Biochemist: The target is a response regulator from Pseudomonadota, possibly just one domain of it: MNATSSPRQDRIVVVDDDARIRDLLRRYLTQEGFDVLLAEDAKALARLQTRETIDLIVLDLMLPGKDGLSICR

The starting nanobody, numbered sequentially along its chain, is: DVQLVESGGGLVQPGGSLRLSCAASGRTSSIFAMGWFRQAPGKEREFVVAIVGRFIILDAVSLEGRFTISRDNAKNTVYLQINSLRPEDTAVYYCASGNSRRSLLRMRPENLDYWGQGTLVTVSS

Co-folded model of the target and the binder:
Amino acid sequence: MNATSSPRQDRIVVVDDDARIRDLLRRYLTQEGFDVLLAEDAKALARLQTRETIDLIVLDLMLPGKDGLSICR
Amino acid sequence: DVQLVESGGGLVQPGGSLRLSCAASGRTSSIFAMGWFRQAPGKEREFVVAIVGRFIILDAVSLEGRFTISRDNAKNTVYLQINSLRPEDTAVYYCASGNSRRSLLRMRPENLDYWGQGTLVTVSS
């Protein structure tokens, strides 16, 4: 039922360099009905964007060296 | 009850920039998230960007790095900086807020609790 016969959930990527934060948000966002992907930095996010359709991105305001909008491509 | 007042809209030339403000008043301690939607003529209201706690949520496709959101907690105000404006950015920009973590994660208009009246941004051609 979940594979090829249903419309996809909104797909959200959590970008955070702290694995504990990524896992916490994954659990929370999965409970909220999202299909969740994880990225540790902007390079990982860019790789996901070439392979996956992504609807939303969650960025940590404390993420070093990034303005969050500049890594969205 | 929460009141939201947007300001900063106006007429700009392509390539220009604007900074929109959304000032919240009333029971602001109940606000979990604040963010921005926009509605172009003849189109449905669409999500732009939001701040939820320490996180920013944004649409992966439509922003292209031109939109920056920030918050001044002392003033209960959220700002939207829009750079490299294009004619297709012409819209009424609405500020919205939500009191619940569930209502804000989808970033859909029906899930938000409070709305401002909107501020018009017109990008000339």

Structural biologist: Every structure and binding effect we discuss is computed, not measured.

Biochemist: Does predicted binding get worse or better with M107R and R108S, in the binder's CDR3?

Structural biologist: Better, most likely. Met107 has no steady contact, whereas Arg107 forms a salt bridge with target Asp10 and packs against target Leu56. Binder positions 106 and 108 give up their bridges to Asp10, while binder Arg102 gains one to target Glu32. The positive charges may be better placed, though neither mutation is tested alone. Both enter the parent sequence.

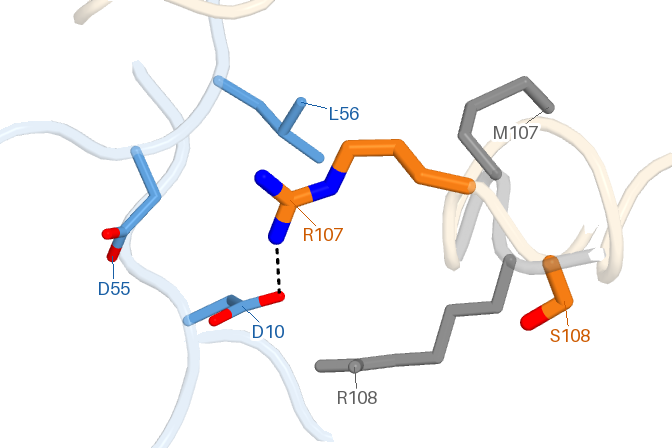
M107R and R108S near target Asp10, Asp55 and Leu56, with old side chains gray, new ones orange and target residues blue. Here and below, any dashes link polar atoms that lie close in one sampled model; a bond that most other predictions lack is treated as absent in the text.

Biochemist: Does L58K, in CDR2, make this a weaker binder?

Structural biologist: No, predicted binding is about unchanged. Like leucine, lysine makes a backbone hydrogen bond with target Ile57 and packs against it, presumably using its hydrocarbon stem. The parent sequence keeps Leu58.

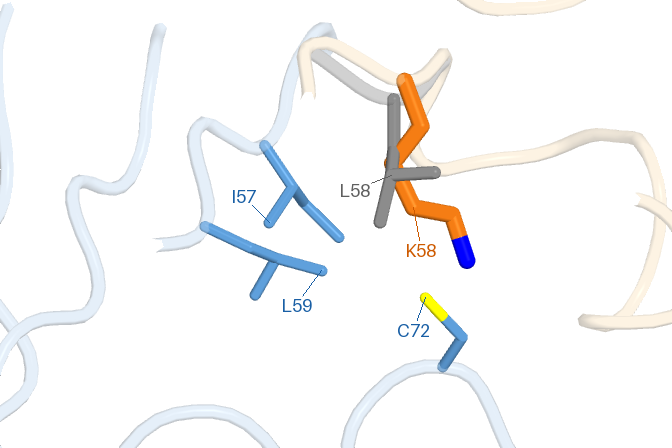
L58K beside target Ile57, Leu59 and Cys72.

Biochemist: Is binding lower or higher after L58I with L112M?

Structural biologist: Lower, in the prediction. Binder Ile58 keeps the backbone bond to target Ile57 but loses the packing, perhaps because isoleucine branches closer to the backbone. Position 112 in CDR3 has no steady contact either way. Neither mutation is kept.

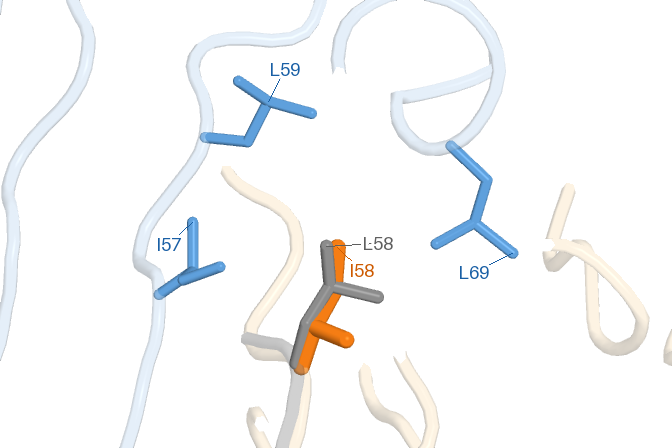
L58I beside target Ile57, Leu59 and Leu69.

Biochemist: Before I put G53R on the order sheet, does it hurt binding?

Structural biologist: Yes, predicted binding suffers badly. Gly53 in CDR2 only grazes target Leu61, and arginine finds no steady partner. The contacts don't explain so large a loss, though the loop may need glycine's small size or flexibility. Gly53 stays.

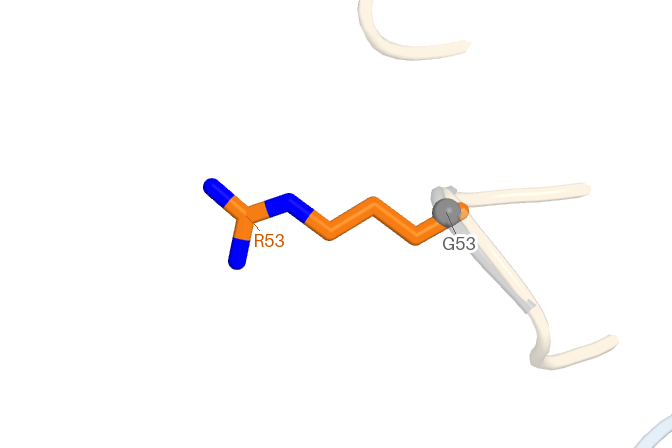
G53R, with no target residue close enough to be drawn.

Biochemist: What is the expected outcome of R107F?

Structural biologist: Probably diminished binding. Phenylalanine cannot form the salt bridge with target Asp10, and it loses the packing on target Leu56 too. This suggests that the site wants a long, positive side chain, so Arg107 remains.

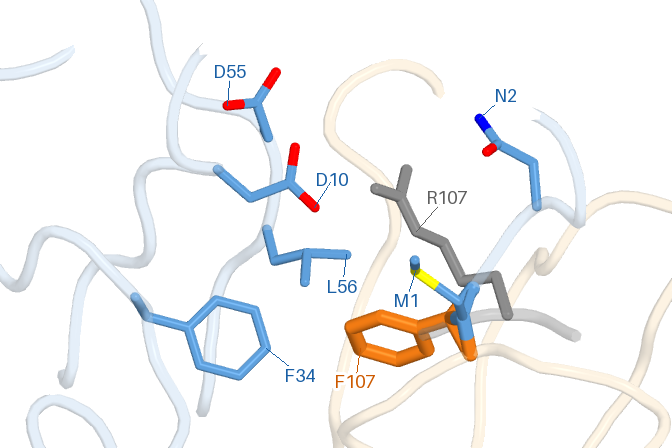
R107F near target Asp10, Phe34, Asp55 and Leu56.

Biochemist: Does binding get worse or better with F55Y in CDR2 and R101F in CDR3?

Structural biologist: Better, most likely. Binder Tyr55 lets go of target Ile21 but keeps the ring against target Leu25, Val58 and Asp60, adding packing on Leu59 and a hydrogen bond to Asp16. Binder Arg101 merely brushes target Tyr28, while Phe101 packs on target Val58. Both plausibly suit a hydrophobic patch with an acidic rim, and both join the parent sequence.

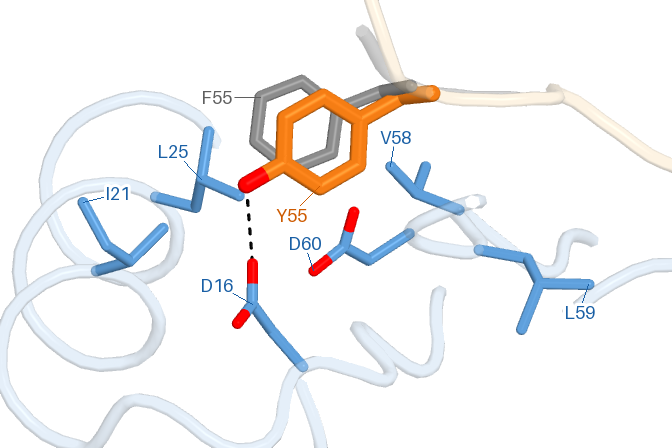
F55Y among target Asp16, Ile21, Leu25, Val58, Leu59 and Asp60.

Biochemist: Do R54T and L58I, both in CDR2, make it a weaker binder?

Structural biologist: Yes, far weaker in the model. Binder Arg54 bridges to target Asp16 and Asp60 and bonds to the backbone of Leu61; threonine hardly reaches Leu61. Binder Ile58 trades its hold on target Ile57 and Cys72 for packing on Leu56. The pose shifts, and binder Tyr55 loses its hydrogen bond to Asp16. Either mutation could be responsible, and both are dropped.

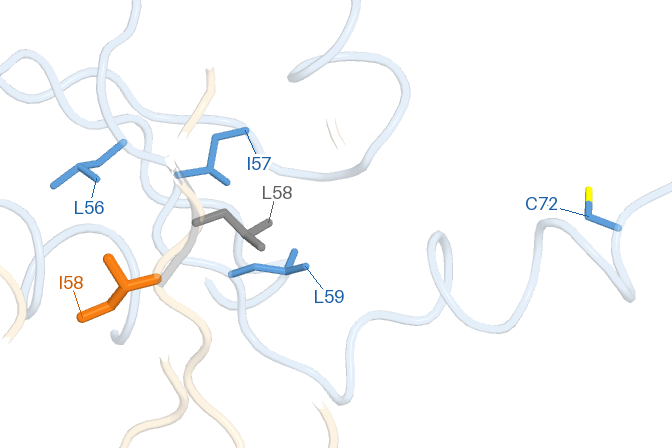
L58I near target Leu56, Ile57, Leu59 and Cys72.

Biochemist: Is binding lower or higher after D59A with L105D?

Structural biologist: Predicted to be much lower, with no reliable pose to inspect. In the parent sequence, Asp59 in CDR2 only skims target Asp55 and Leu56, while Leu105 in CDR3 packs against target Phe34. A charge beside that ring could be costly, but the effects aren't separable. Neither is kept.

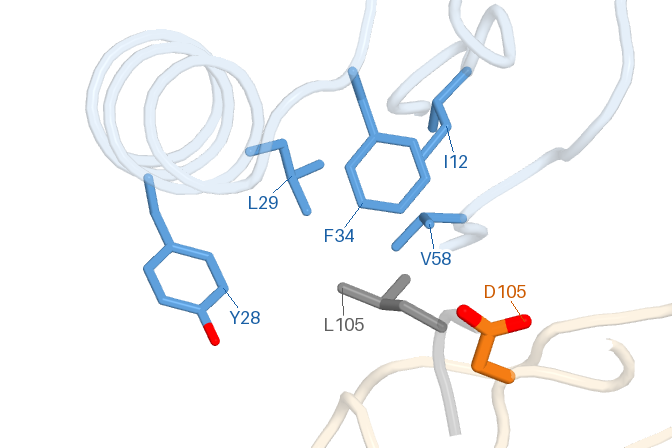
L105D laid onto the parent sequence's pose, near target Ile12, Tyr28, Leu29, Phe34 and Val58.

Biochemist: Before I order L58I by itself, does it hurt?

Structural biologist: Yes, predicted binding falls sharply, and the pose becomes uncertain. Binder Leu58 bonds to the backbone of target Ile57 and packs on Ile57 and Cys72. Isoleucine is just as hydrophobic, so shape is the likely problem. This mutation could account for much of the loss in the earlier pairs containing it. Leu58 stays.

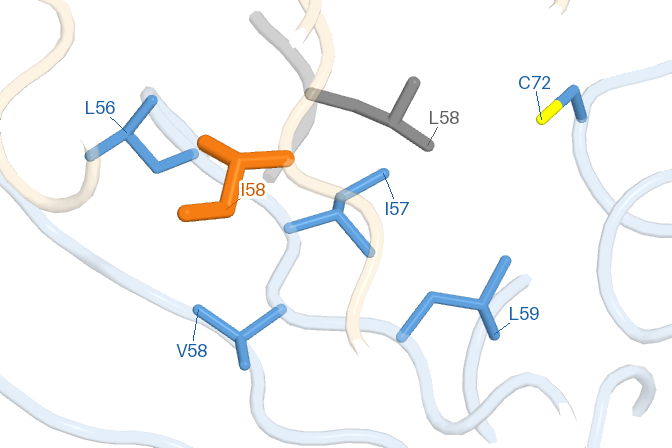
L58I laid onto the parent sequence's pose, near target Leu56, Ile57, Val58, Leu59 and Cys72.

Biochemist: What is the expected outcome of L58D with R107V?

Structural biologist: Probably much diminished binding, without a trustworthy pose. Aspartate puts a short, charged group where leucine meets target Ile57, and valine cannot replace arginine's salt bridge to target Asp10. Either might be enough, and both are discarded.

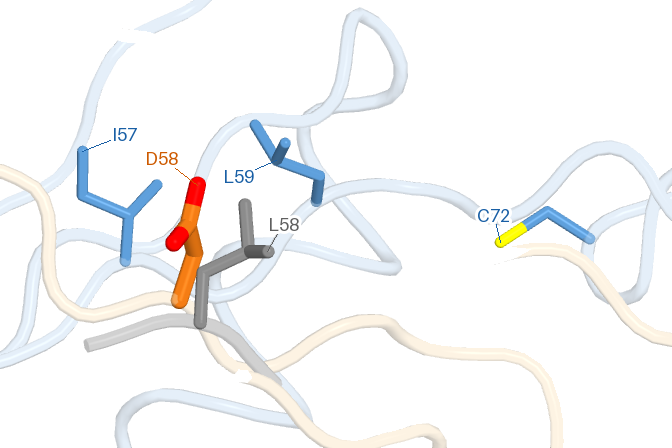
L58D near target Ile57, Leu59 and Cys72.

Biochemist: Does binding get worse or better with I57F, in CDR2?

Structural biologist: Better, most likely. The binder's Ile57 makes only glancing contact with the target's Leu56 and Ile57, whereas Phe57 packs on target Leu56 and Val58. The larger ring seems to cover that hydrophobic strand more fully. Binder Phe101 moves from Val58 to target Leu25, and binder Arg107 gains a hydrogen bond to the backbone of target Asp55. Phe57 enters the parent sequence.

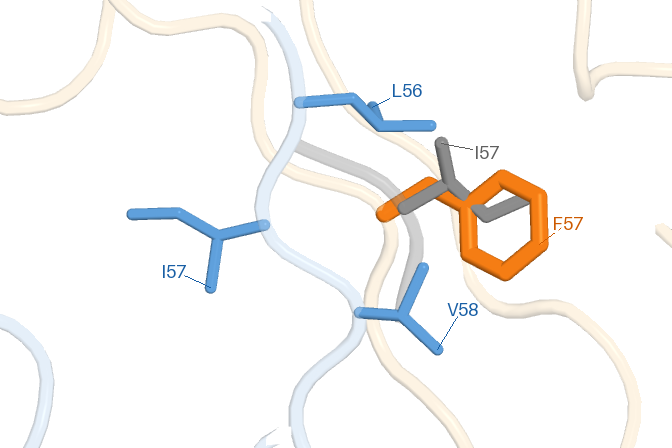
I57F against target Leu56, Ile57 and Val58.

Biochemist: Do Y55F and F101Y make it a weaker binder?

Structural biologist: Yes, weaker by prediction. Without its hydroxyl, binder position 55 loses the hydrogen bond to target Asp16, and its packing moves from target Leu59 to Ile21. Binder Tyr101 gains a hydrogen bond to target Tyr28 but leaves Leu25. The hydroxyl appears more useful at 55 than at 101, and the parent sequence stands.

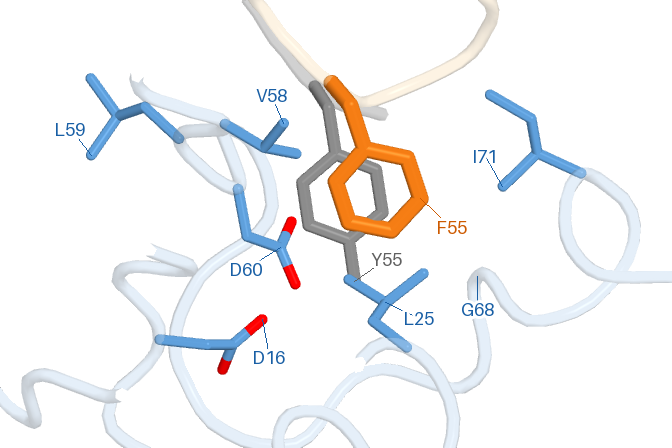
Y55F among target Asp16, Leu25, Val58, Leu59 and Asp60.

Biochemist: Is binding lower or higher after R102P and L105I, in CDR3?

Structural biologist: Much lower, as modelled. Binder Pro102 rests on target Tyr28 and Glu32 but cannot form arginine's salt bridge to Glu32, and it may constrain the loop. Binder Ile105 keeps leucine's contacts with target Leu29 and Phe34 and adds Leu56. Over in CDR2, Leu58 stops packing on target Ile57. Neither mutation is retained.

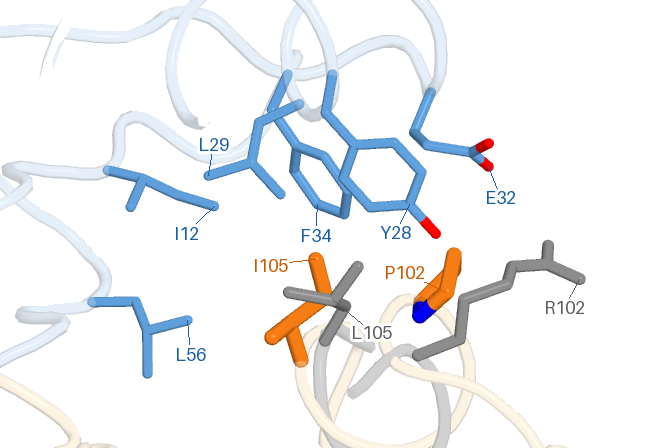
L105I and R102P near target Tyr28, Leu29, Glu32, Phe34 and Leu56.

Biochemist: Before F57L with L58K goes on the order sheet, does the pair hurt?

Structural biologist: Yes, predicted binding suffers greatly. Binder Leu57 still meets target Leu56 but loses Val58, while binder Lys58 keeps leucine's contacts with target Ile57. Binder Phe101 slips back from target Leu25 to Val58, and Arg107 loses its bond to target Asp55. That undoes much of what came with Phe57, though the lysine may also contribute. Both are dropped.

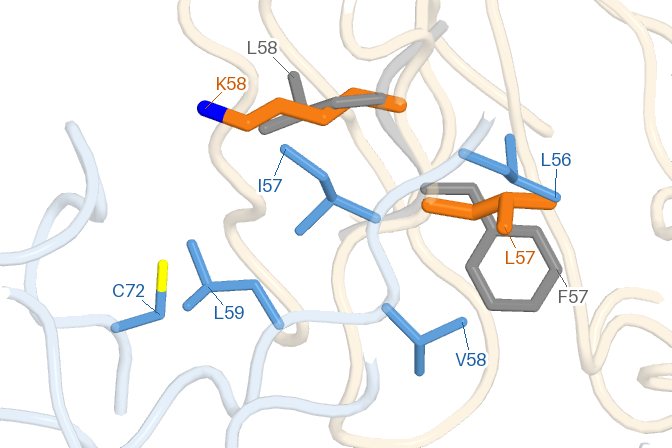
L58K and F57L along target Leu56, Ile57, Val58, Leu59 and Cys72.

Biochemist: What is the expected outcome of R102I with R107H?

Structural biologist: Probably far weaker binding. Binder Ile102 exchanges the salt bridge to target Glu32 for packing on Phe34. Binder His107, shorter than arginine and mostly uncharged, loses target Asp10, Asp55 and Leu56. The pose shifts, plausibly because CDR3 has lost its charged anchors. Both arginines stay.

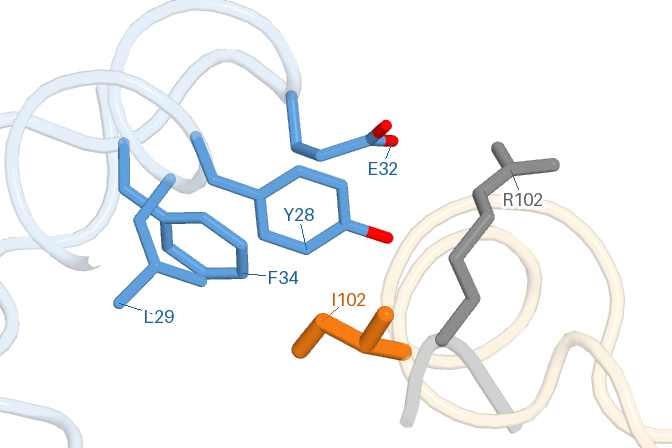
R102I near target Tyr28, Leu29, Glu32 and Phe34.

Biochemist: Does binding get worse or better with R54V and R106I?

Structural biologist: Much worse, most likely. Binder Val54 preserves the backbone bond to target Leu61. Binder Arg106 bonds to the backbone of target Glu32 and lies against Phe34, whereas Ile106 packs on target Leu56 instead. Binder Phe101 and Arg102 also lose their partners, which suggests a disturbed CDR3, though I can't assign that to one mutation. Neither is kept.

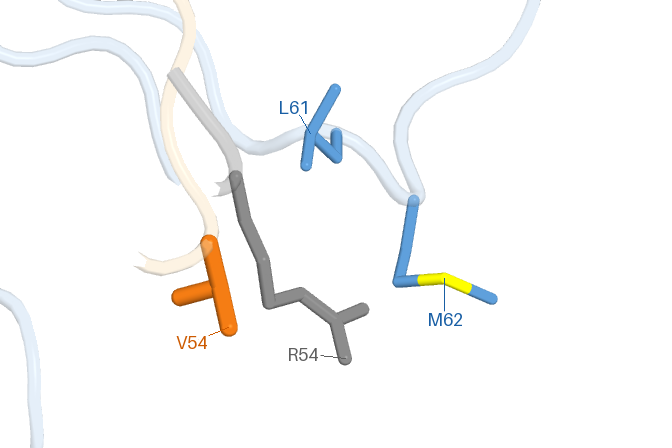
R54V beside target Leu61 and Met62.

Biochemist: Do R102Y and L105W make it a weaker binder?

Structural biologist: Yes, the prediction is much weaker. Binder Trp105 extends leucine's packing on target Leu29 and Phe34 to Ile12 and Val58. But binder Tyr102 gives up the Glu32 salt bridge and scarcely meets target Tyr28, which binder Phe101 also leaves. Extra hydrophobic contact apparently doesn't compensate, or the bulk itself may interfere. The parent sequence is unchanged.

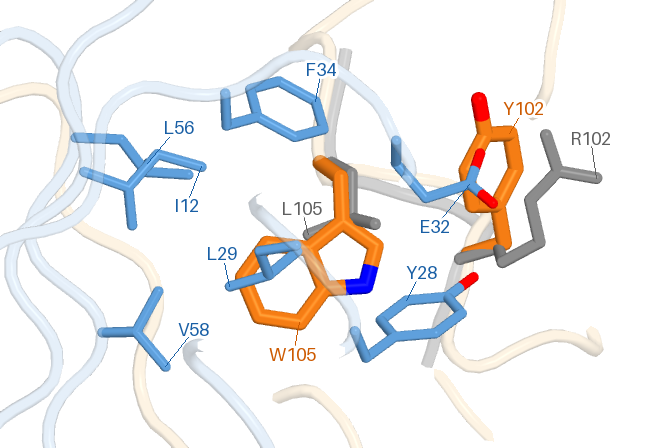
L105W and R102Y near target Ile12, Tyr28, Leu29, Glu32, Phe34 and Val58.

Biochemist: Is binding lower or higher after Y55F with L104I?

Structural biologist: Lower, in the prediction. Binder Phe55 retains tyrosine's packing and adds target Ile21, but loses the hydrogen bond to target Asp16. Position 104 in CDR3 has no steady contact before or after, so the missing hydroxyl is the likelier cause. Both mutations are dropped.

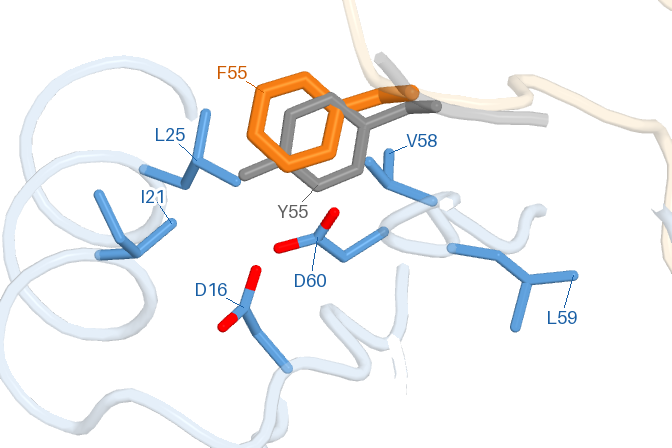
Y55F among target Asp16, Ile21, Leu25, Val58, Leu59 and Asp60.

Biochemist: Before I order L58K alone on the current parent sequence, does it hurt?

Structural biologist: Yes, predicted binding drops steeply, although this mutation was neutral earlier. Lysine keeps the backbone bond and packing with target Ile57, while binder Arg107 loses its bond to target Asp55. Those contacts don't account for the size of the loss, but tolerance evidently depends on the rest of the binder. Leu58 stays.

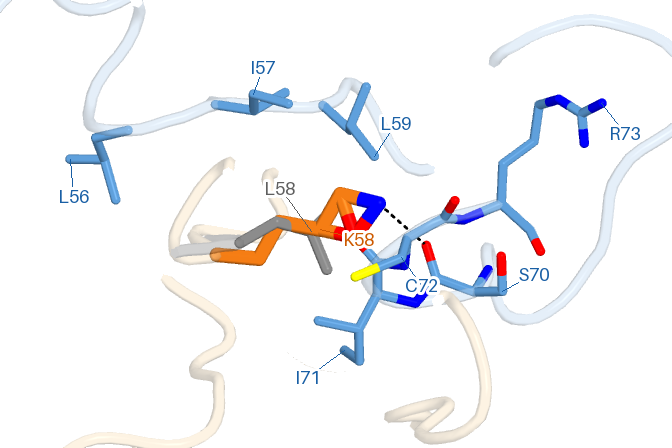
L58K near target Leu56, Ile57, Leu59, Ile71 and Cys72.

Biochemist: Which design comes out best overall?

Structural biologist: The one carrying F55Y, I57F, R101F, M107R and R108S. It is predicted to bind far better than the start, with a confidently modelled interface: DVQLVESGGGLVQPGGSLRLSCAASGRTSSIFAMGWFRQAPGKEREFVVAIVGRYIFLDAVSLEGRFTISRDNAKNTVYLQINSLRPEDTAVYYCASGNSFRSLLRRSPENLDYWGQGTLVTVSS

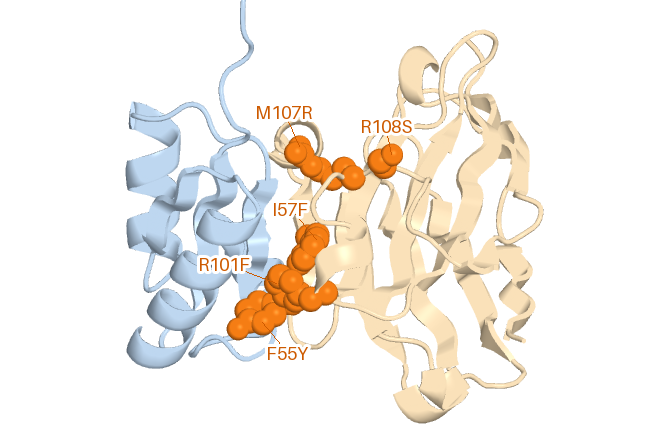
The whole final complex, with the target pale blue, the binder pale orange and side chains that differ from the start as orange spheres.

Biochemist: So what does this target want from a binder?

Structural biologist: The predictions favor a binder that runs alongside the target's strand, with backbone bonds from binder positions 54, 56, 58 and 60 to target Leu61, Leu59, Ile57 and Asp55, respectively. On that segment, they favor tyrosine at 55 to pack and reach target Asp16, phenylalanine at 57 over target Leu56 and Val58, and leucine at 58 against target Ile57.

In CDR3, they favor Phe101 against target Leu25 and Tyr28, and Leu105 against target Leu29 and Phe34. Arginines supply the polar contacts: 102 and 107 pair with target Glu32 and Asp10, and 106 bonds to the Glu32 backbone. Apart from 107, the evidence for these CDR3 positions comes from paired mutations.

They argue against isoleucine or a charge at binder position 58, arginine in place of Gly53, removing the Tyr55 hydroxyl, and trading the interface arginines for uncharged side chains, even where that adds packing.